Target, an AcrR family transcriptional regulator from Micrococcaceae: MNKPPSEAVRTAAEGQDFETTDLASRRKSSRGRLDLGLILRTGAELIEDESIHQLSMRNLAARLGVQAMSLYRYVPSRDVLIDGIVELVLEDLESNPEVHKEATEGWESFVRRLSHGFRKVAQEHPQVFPVIATRPPEAPWIRPPMRSLTWINRFLQALRESGFSEEATVRAYRAYSSFLLGHLLLELAGADVDISDVGPESGSCGAHDDARGSDLSEYPFIEELEPKLRENHAGEEFERALDRTISYIAQLKDA

Starting nanobody (VHH), numbered sequentially along its chain: QVQLQESGGGLVQSGGSLRLSCAASRNDTFFSNMGWYRQAPGNQRELVASISFFGIADYVDSVKGRFTISRDIAENTVYLQMNSLNPEDTAVYYCKGIEFSFRSNVNYWGKGTQVTVSS

Backbone model:
Amino acid sequence: MNKPPSEAVRTAAEGQDFETTDLASRRKSSRGRLDLGLILRTGAELIEDESIHQLSMRNLAARLGVQAMSLYRYVPSRDVLIDGIVELVLEDLESNPEVHKEATEGWESFVRRLSHGFRKVAQEHPQVFPVIATRPPEAPWIRPPMRSLTWINRFLQALRESGFSEEATVRAYRAYSSFLLGHLLLELAGADVDISDVGPESGSCGAHDDARGSDLSEYPFIEELEPKLRENHAGEEFERALDRTISYIAQLKDA
Amino acid sequence: QVQLQESGGGLVQSGGSLRLSCAASRNDTFFSNMGWYRQAPGNQRELVASISFFGIADYVDSVKGRFTISRDIAENTVYLQMNSLNPEDTAVYYCKGIEFSFRSNVNYWGKGTQVTVSS
């Protein structure tokens, strides 16, 4: 357990069912009362601290200090647990004031605000975001398939209400979602490479330089351009790619 | 059924501060998101700030740097610290809570508290 995320005071209100795997003890700790919110938050923290691959009912129960059987009252499976975590994270997008603003200044402004909202979610939840982006949704026939039907519907609405034809709207959705998810996933993979691929990344800068020290002599153009390829301009690259995507979508409106 | 109750509104001079609180009538309702909205006369209700269950806050541009949202999950309470108030912040402020459900979420609204900023 031990600690609630921000402080111990809040655990007193829920004091029941906090439990460990130790035998006869302490299902009675008020600090450890099990509820759905605690389960989902701890699951999200486990994903962010380690990975989606480490999320299991057993690992979650261990982190909560309860038996795995106690979790099934709240979430009947790992899949339902993941879906709950994804839905909680997507509500950050749905609650973003910029995404709430109407498209009164045109569809381009709305698309930019939505894109920045998605990027914020990816930055705030870097290990959960790939799960959102790749997990099969309830409507897998939508191409590309996406988890949040709410944002899909709002995107389609913004374009249709701006005079895009049915065909142009669908083509725009495909181009936009492919750009958005692909760009953000690659942006996160670059950040993970800078952090997670470093072997003793917990303590040494030099070891990471060695990981990047692959012999490039057989690849002269990579070697030539390596200083530029190494530069990190993620924010500017996102904005430029977004501008290009918006320009393409604008061409579809009149095609 | 849970109810949300705002407090902390009132009259304040320009440049002043107020702290709004919104408490849920029950602390066992799982709000996945809580937020503050405001409505000035003749305007639509607008989102001012929101805070996720994970503690991630979002703000409308006009209040960034001046307002701070926070929540106490154990007490099911959300706060809005409003600094450097100006007359344009005058409005009725509403608390909103979104109760999490795997199938559908339920929105709850407070009754509102008046904030008046005199020049």

All structures and binding effects below came from computation rather than measurement.

## Mutant 1: F30L and S52I

The binder received F30L in CDR1 and S52I in CDR2. Predicted affinity for the target worsened sharply from the baseline, the starting design.

F30 had rested against target L36, G37 and L88, while S52 had hydrogen-bonded to target D92. Leucine is smaller than phenylalanine, and isoleucine has no hydroxyl to offer a carboxylate. The mutant could not be placed reliably, and either change might have been responsible.

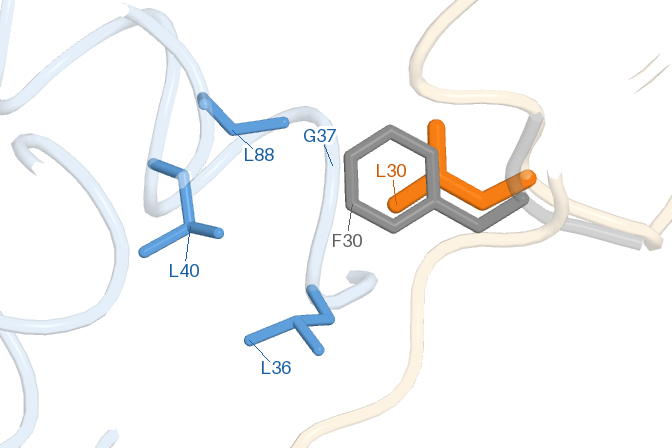
F30L is overlaid on the baseline pose near target L36, G37, L40 and L88, with the old side chain gray, the new one orange and target residues blue. In every panel, a dashed line is a polar contact in that particular model; some don't hold up in repeat predictions, and the text doesn't count them.

## Mutant 2: N27M and N33Q

N27M and N33Q, both in CDR1, made the binder less sticky toward the target in the model.

Position 27 had no stable contact before or after. N33 had grazed target E91 and S95, whereas the longer Q33 leaned on S95, and the binder shifted. These contacts did not explain the decline.

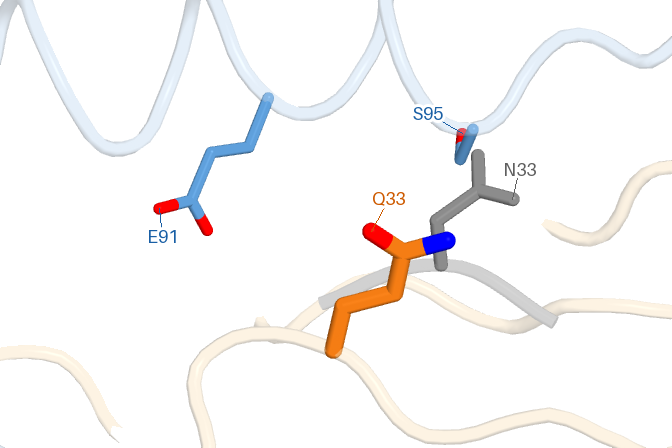
N33Q is shown with target E91 and S95.

## Mutant 3: D58N and F100L

This mutant combined D58N in CDR2 with F100L in CDR3, and its predicted binding was far weaker than the baseline's.

D58 had touched target N96 and P97 and formed a salt bridge with K120. F100 had covered target L36, L40, E87 and L88, a largely hydrophobic helical surface. Losing the charge or the broad ring could have mattered, but no dependable pose emerged to tell which.

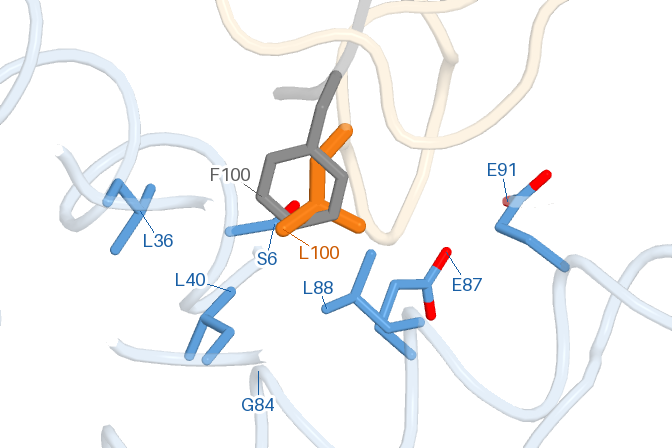
F100L is shown with target L36, L40, E87 and L88.

## Mutant 4: D58N and F102L

With D58N and the CDR3 mutation F102L, predicted binding was essentially flat, and the baseline stayed.

In a shifted pose, N58 still touched target N96 and P97 and replaced the K120 salt bridge with a hydrogen bond. L102 kept the phenylalanine's contacts with target L36 and V80 but lost G84. Since D58N was tolerated here, F100L became the likelier cause of the previous drop.

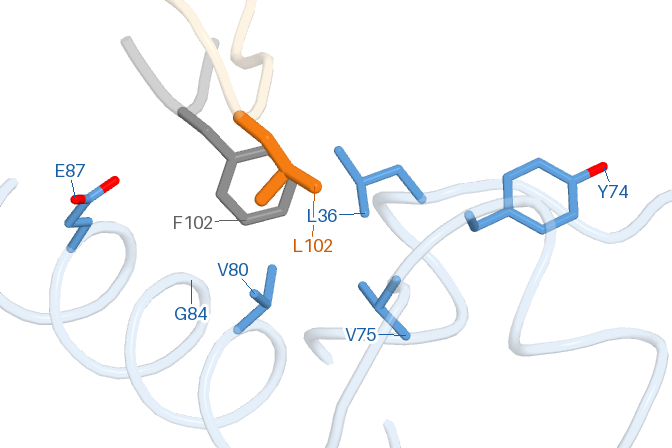
F102L is shown with target L36, V80 and G84.

## Mutant 5: F53E and I56S

CDR2 received F53E and I56S. Predicted affinity fell steeply.

F53 had lain against target G37 and R41, and I56 against target E124 and H125. Glutamate might in principle pair with arginine, but the model found no convincing arrangement. Both mutations removed nonpolar surface, which plausibly mattered more than any new charge pair.

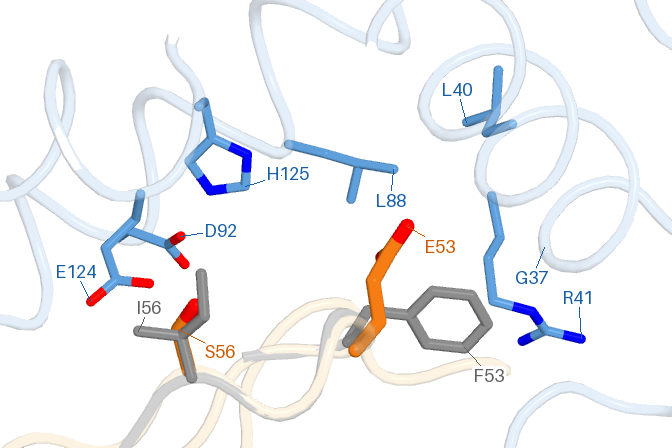
F53E and I56S are overlaid on the baseline pose near target G37, R41, E124 and H125.

## Mutant 6: F30Y and F102D

F30Y and F102D left the binder much less sticky in the prediction.

Both phenylalanines had touched target L36, with F30 also reaching G37 and L88, and F102 reaching V80 and G84. Aspartate is costly to bury against such nonpolar residues and was a reasonable suspect. Without a trustworthy pose, however, the tyrosine's added hydroxyl could not be cleared.

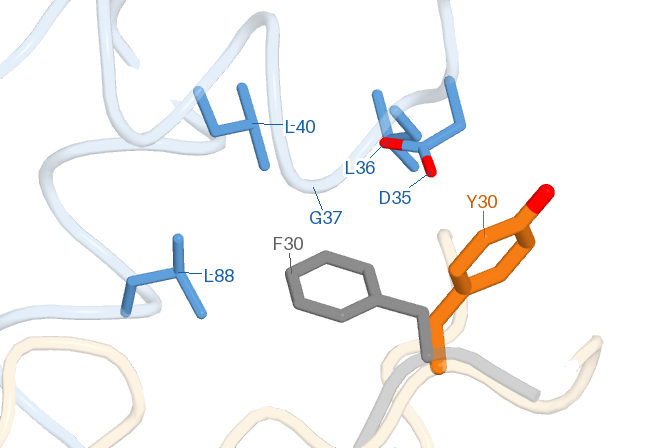
F30Y is overlaid on the baseline pose near target L36, G37 and L88.

## Mutant 7: F53N and A57Y

The mutant carrying F53N and A57Y in CDR2 was predicted to bind far more weakly than the baseline.

Asparagine removed the ring that had covered target G37 and R41. A57 had hydrogen-bonded to target K120 through its backbone, which tyrosine could also do, though its bulk might have crowded the loop. The new contacts could not be modelled reliably.

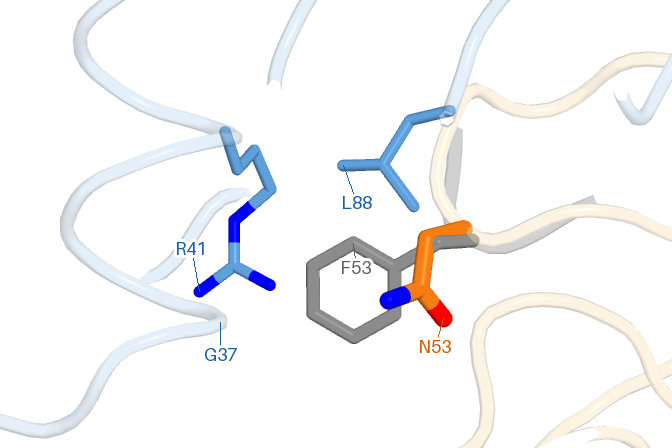
F53N is overlaid on the baseline pose near target G37, R41 and L88.

## Mutant 8: F53W and F100I

With F53W and F100I, computed binding was down by a wide margin.

Tryptophan enlarged the ring beside target G37 and R41, while isoleucine replaced the flat ring over target L36, L40 and L88 with a branched chain. Both remained hydrophobic, yet the complex was left unresolved. Shape therefore seemed to matter in at least one of these positions.

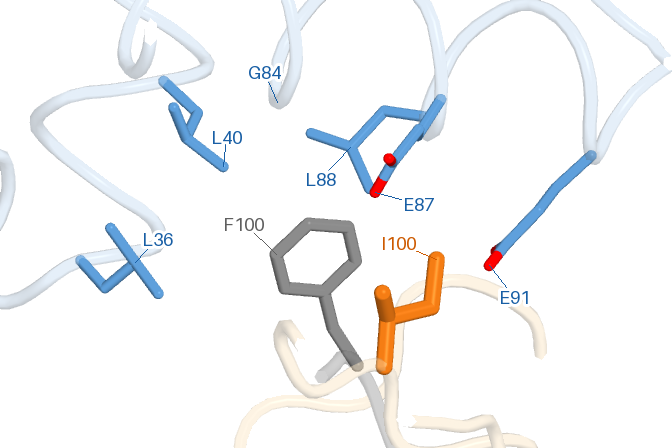
F100I is overlaid on the baseline pose near target L36, L40, E87 and L88.

## Mutant 9: D58W and N105Y

The binder received D58W and, in CDR3, N105Y. Predicted affinity was roughly maintained, and neither mutation was kept.

W58 gave up the salt bridge but lay against target N96, P97 and K120 and hydrogen-bonded to the D92 backbone. Y105 lost the asparagine's hydrogen bond to target E91, only brushing E87 and E91. The pose moved, bringing binder I56 onto target D92. Gains and losses may have cancelled.

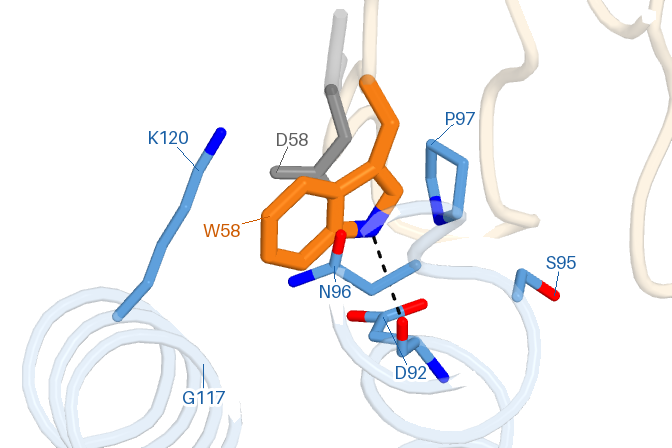
D58W is shown with target D92, N96, P97 and K120.

## Mutant 10: F30P and N105S

F30P and N105S made the binder stickier in the model, and this mutant became the baseline.

P30 touched target D35 in place of L36, G37 and L88, and S105 only grazed target E91. As the binder shifted, S50 met target S95, F53 met target L38, and D61 gained a backbone hydrogen bond with target E98. Binder S52 lost its bond to target D92. Proline restricts the backbone and may have favored a better loop shape, although its effect was not isolated.

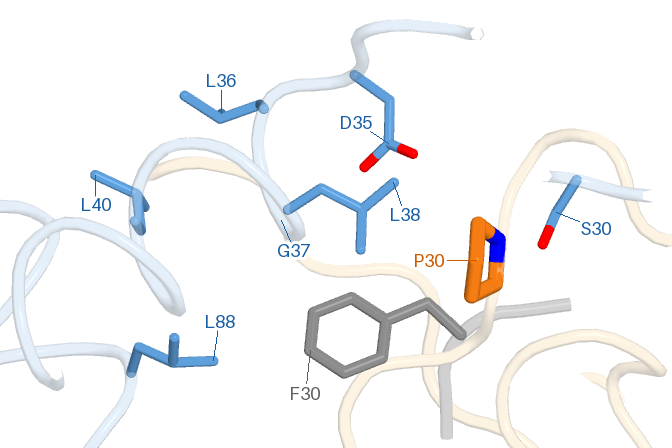
F30P is shown with target D35, L36, G37 and L88.

## Mutant 11: D28Q and F54Y

This mutant paired D28Q in CDR1 with F54Y in CDR2, and its predicted binding was much weaker than the new baseline's.

Binder D28 had only skimmed target K28, R33 and D35, whereas F54 had nestled among target R41, A44, L88, V89 and H125. No reliable pose was obtained. A hydroxyl forced into that largely nonpolar site seemed the more likely problem.

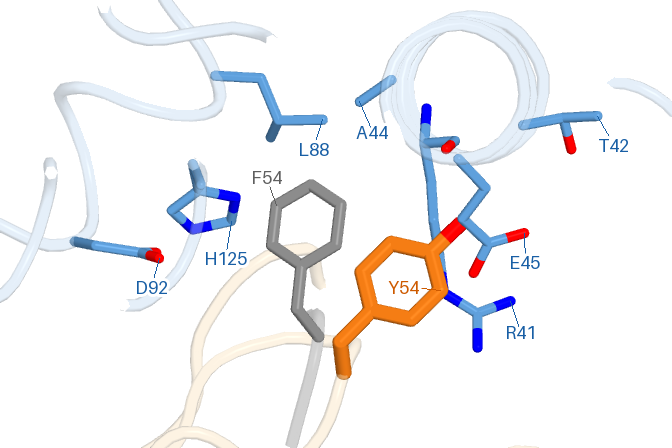
F54Y is overlaid on the baseline pose near target R41, A44, L88 and H125.

## Mutant 12: D58N and I98R

With D58N and the CDR3 mutation I98R, predicted binding went up, and both joined the baseline.

I98 had made only glancing contact with target E91 and S95, but R98 formed a salt bridge with E91. N58 hydrogen-bonded to target K120 and touched S95, N96 and P97. In the shifted pose, binder P30 reached target L36 and G37, and S52 recovered its bond to target D92. The binder's L47, F53 and F54 lost target H100, L38 and R41, respectively. Both mutations made the binder more positive, which probably suited this acidic stretch.

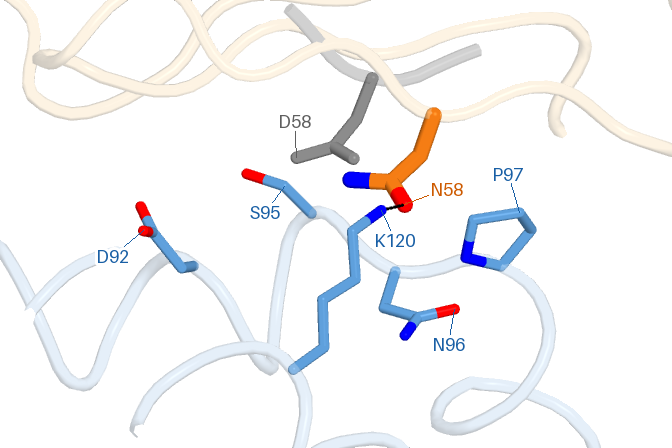
D58N is shown with target S95, N96, P97 and K120.

## Mutant 13: F54L and I56L

CDR2 received F54L and I56L. Predicted affinity worsened greatly.

F54 had fitted against target A44, L88, V89 and H125, with I56 alongside on target E124 and H125. Though conservative, these mutations removed a ring and moved a branch point, and no credible pose remained. The site may have needed a closer fit than leucine offered.

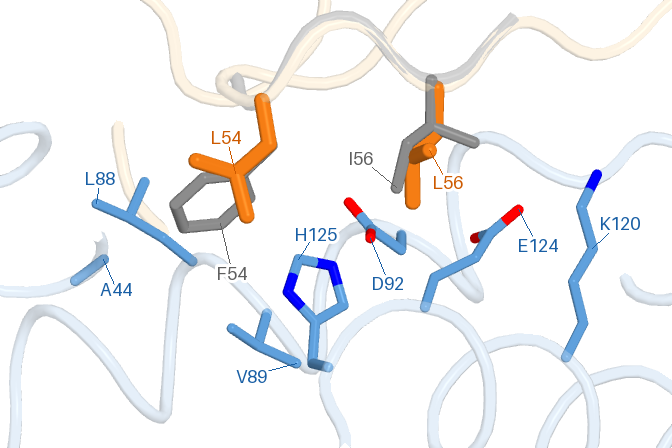
F54L and I56L are overlaid on the baseline pose near target A44, L88, V89, E124 and H125.

## Mutant 14: F54V and N58Q

F54V and N58Q rendered the binder far less sticky in the prediction.

Valine was probably too short to span target A44, L88, V89 and H125. Glutamine lengthened the side chain that had hydrogen-bonded to target K120. The placement was uncertain, but position 58 had accepted even tryptophan earlier, so suspicion fell mainly on F54V.

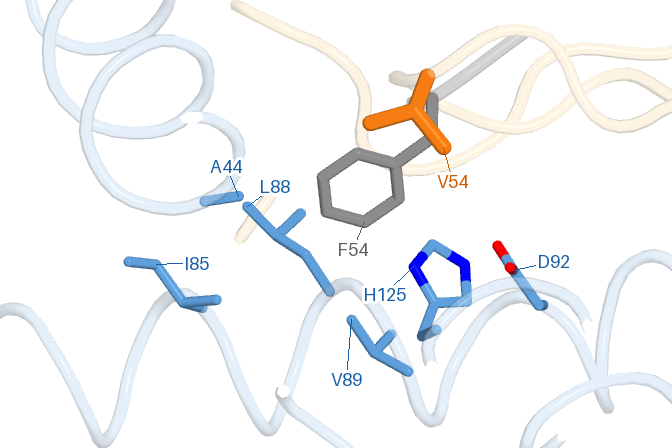
F54V is overlaid on the baseline pose near target A44, L88, V89 and H125.

## Mutant 15: F53I and F54M

The mutant with F53I and F54M was predicted to bind much more weakly than the baseline.

F53 had by then spread over target G37, L40, R41 and L88, next to F54 on target A44, L88, V89 and H125. With both rings gone, the model could not settle on a complex. Branched or flexible chains apparently could not replace this aromatic pair.

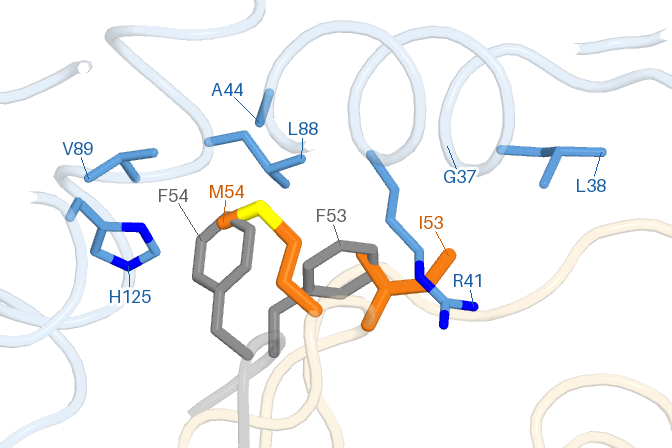
F54M and F53I are shown with target G37, R41, A44, L88, V89 and H125.

## Mutant 16: S52T and S104G

With S52T and the CDR3 mutation S104G, predicted binding rose, and both were carried forward.

T52 kept the hydrogen bond to target D92 and added packing against E91 and D92. Position 104 had no lasting contact either way. Binder N33 replaced S32 as a hydrogen-bond partner of target E91, and D28 settled against target D35, while L47 lost target P97 and N58 lost its bond to target K120. Threonine's extra methyl offered a plausible explanation, but glycine could also have helped CDR3 adjust.

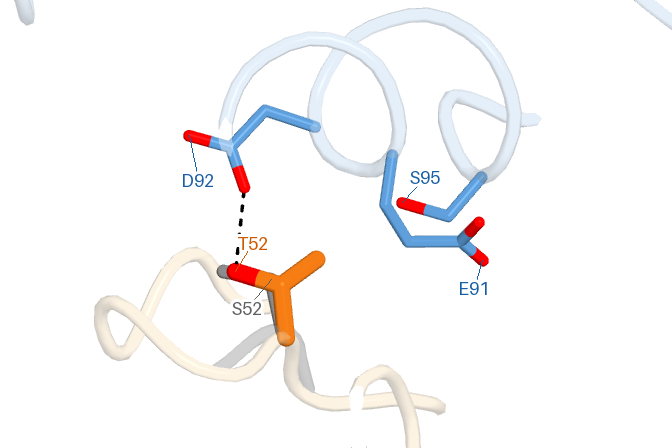
S52T is shown with target E91, D92 and S95, with the old binder overlaid on the new pose.

## Mutant 17: P30F and I56F

The binder received P30F and I56F. Predicted affinity worsened, so the baseline stood.

F30 reached target G37, L40 and L88 as well as the proline's partner, L36. F56 lay on target N96 and K120 instead of D92 and E124. As the pose shifted, binder N33 exchanged target E91 for S95, S32 regained E91, and D28 left target D35. Broader contact at position 30 did not ensure a better prediction, though either mutation could have caused the loss.

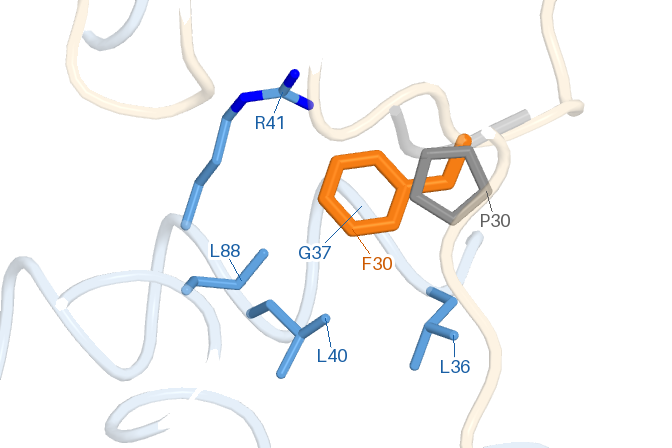
P30F is shown with target L36, G37, L40 and L88.

## What the target wants

The best design was mutant 16, carrying F30P, S52T, D58N, I98R, S104G and N105S. Its modelled interface was confident, and its predicted binding far exceeded that of the start.

Its sequence: QVQLQESGGGLVQSGGSLRLSCAASRNDTPFSNMGWYRQAPGNQRELVASITFFGIANYVDSVKGRFTISRDIAENTVYLQMNSLNPEDTAVYYCKGREFSFRGSVNYWGKGTQVTVSS

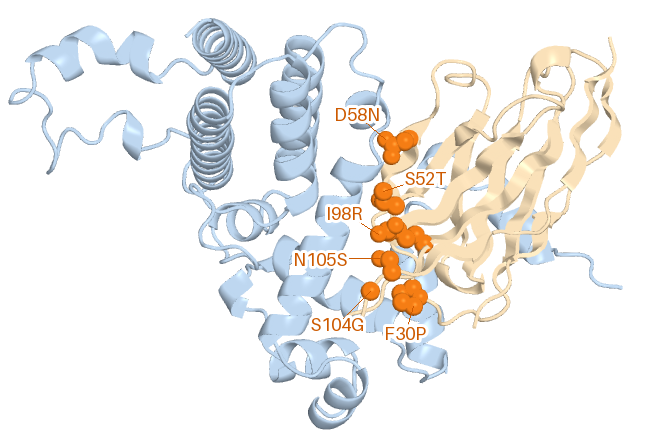
The final complex is shown with the target pale blue, the binder pale orange and the side chains changed from the start as orange spheres.

The predictions favored phenylalanine at binder positions 53, 54 and 100, together covering the target's helical surface around L36, G37, L40, A44, L88 and V89. Every mutant altering one of them fared far worse, although each carried two mutations. Position 102, near target L36 and V80, appeared to need a nonpolar side chain, with leucine tolerated. Proline was favored at 30 and isoleucine at 56.

Along the target's E91, D92 and S95, the predictions favored small hydrogen-bonding side chains, namely binder N33, T52 and N58, although position 58 was permissive. Arginine at 98 accompanied a gain, but its salt bridge was not among the final contacts. The changes to avoid were resizing or replacing the three central rings and, less certainly, putting charge on the hydrophobic patch or removing the hydroxyl at position 52.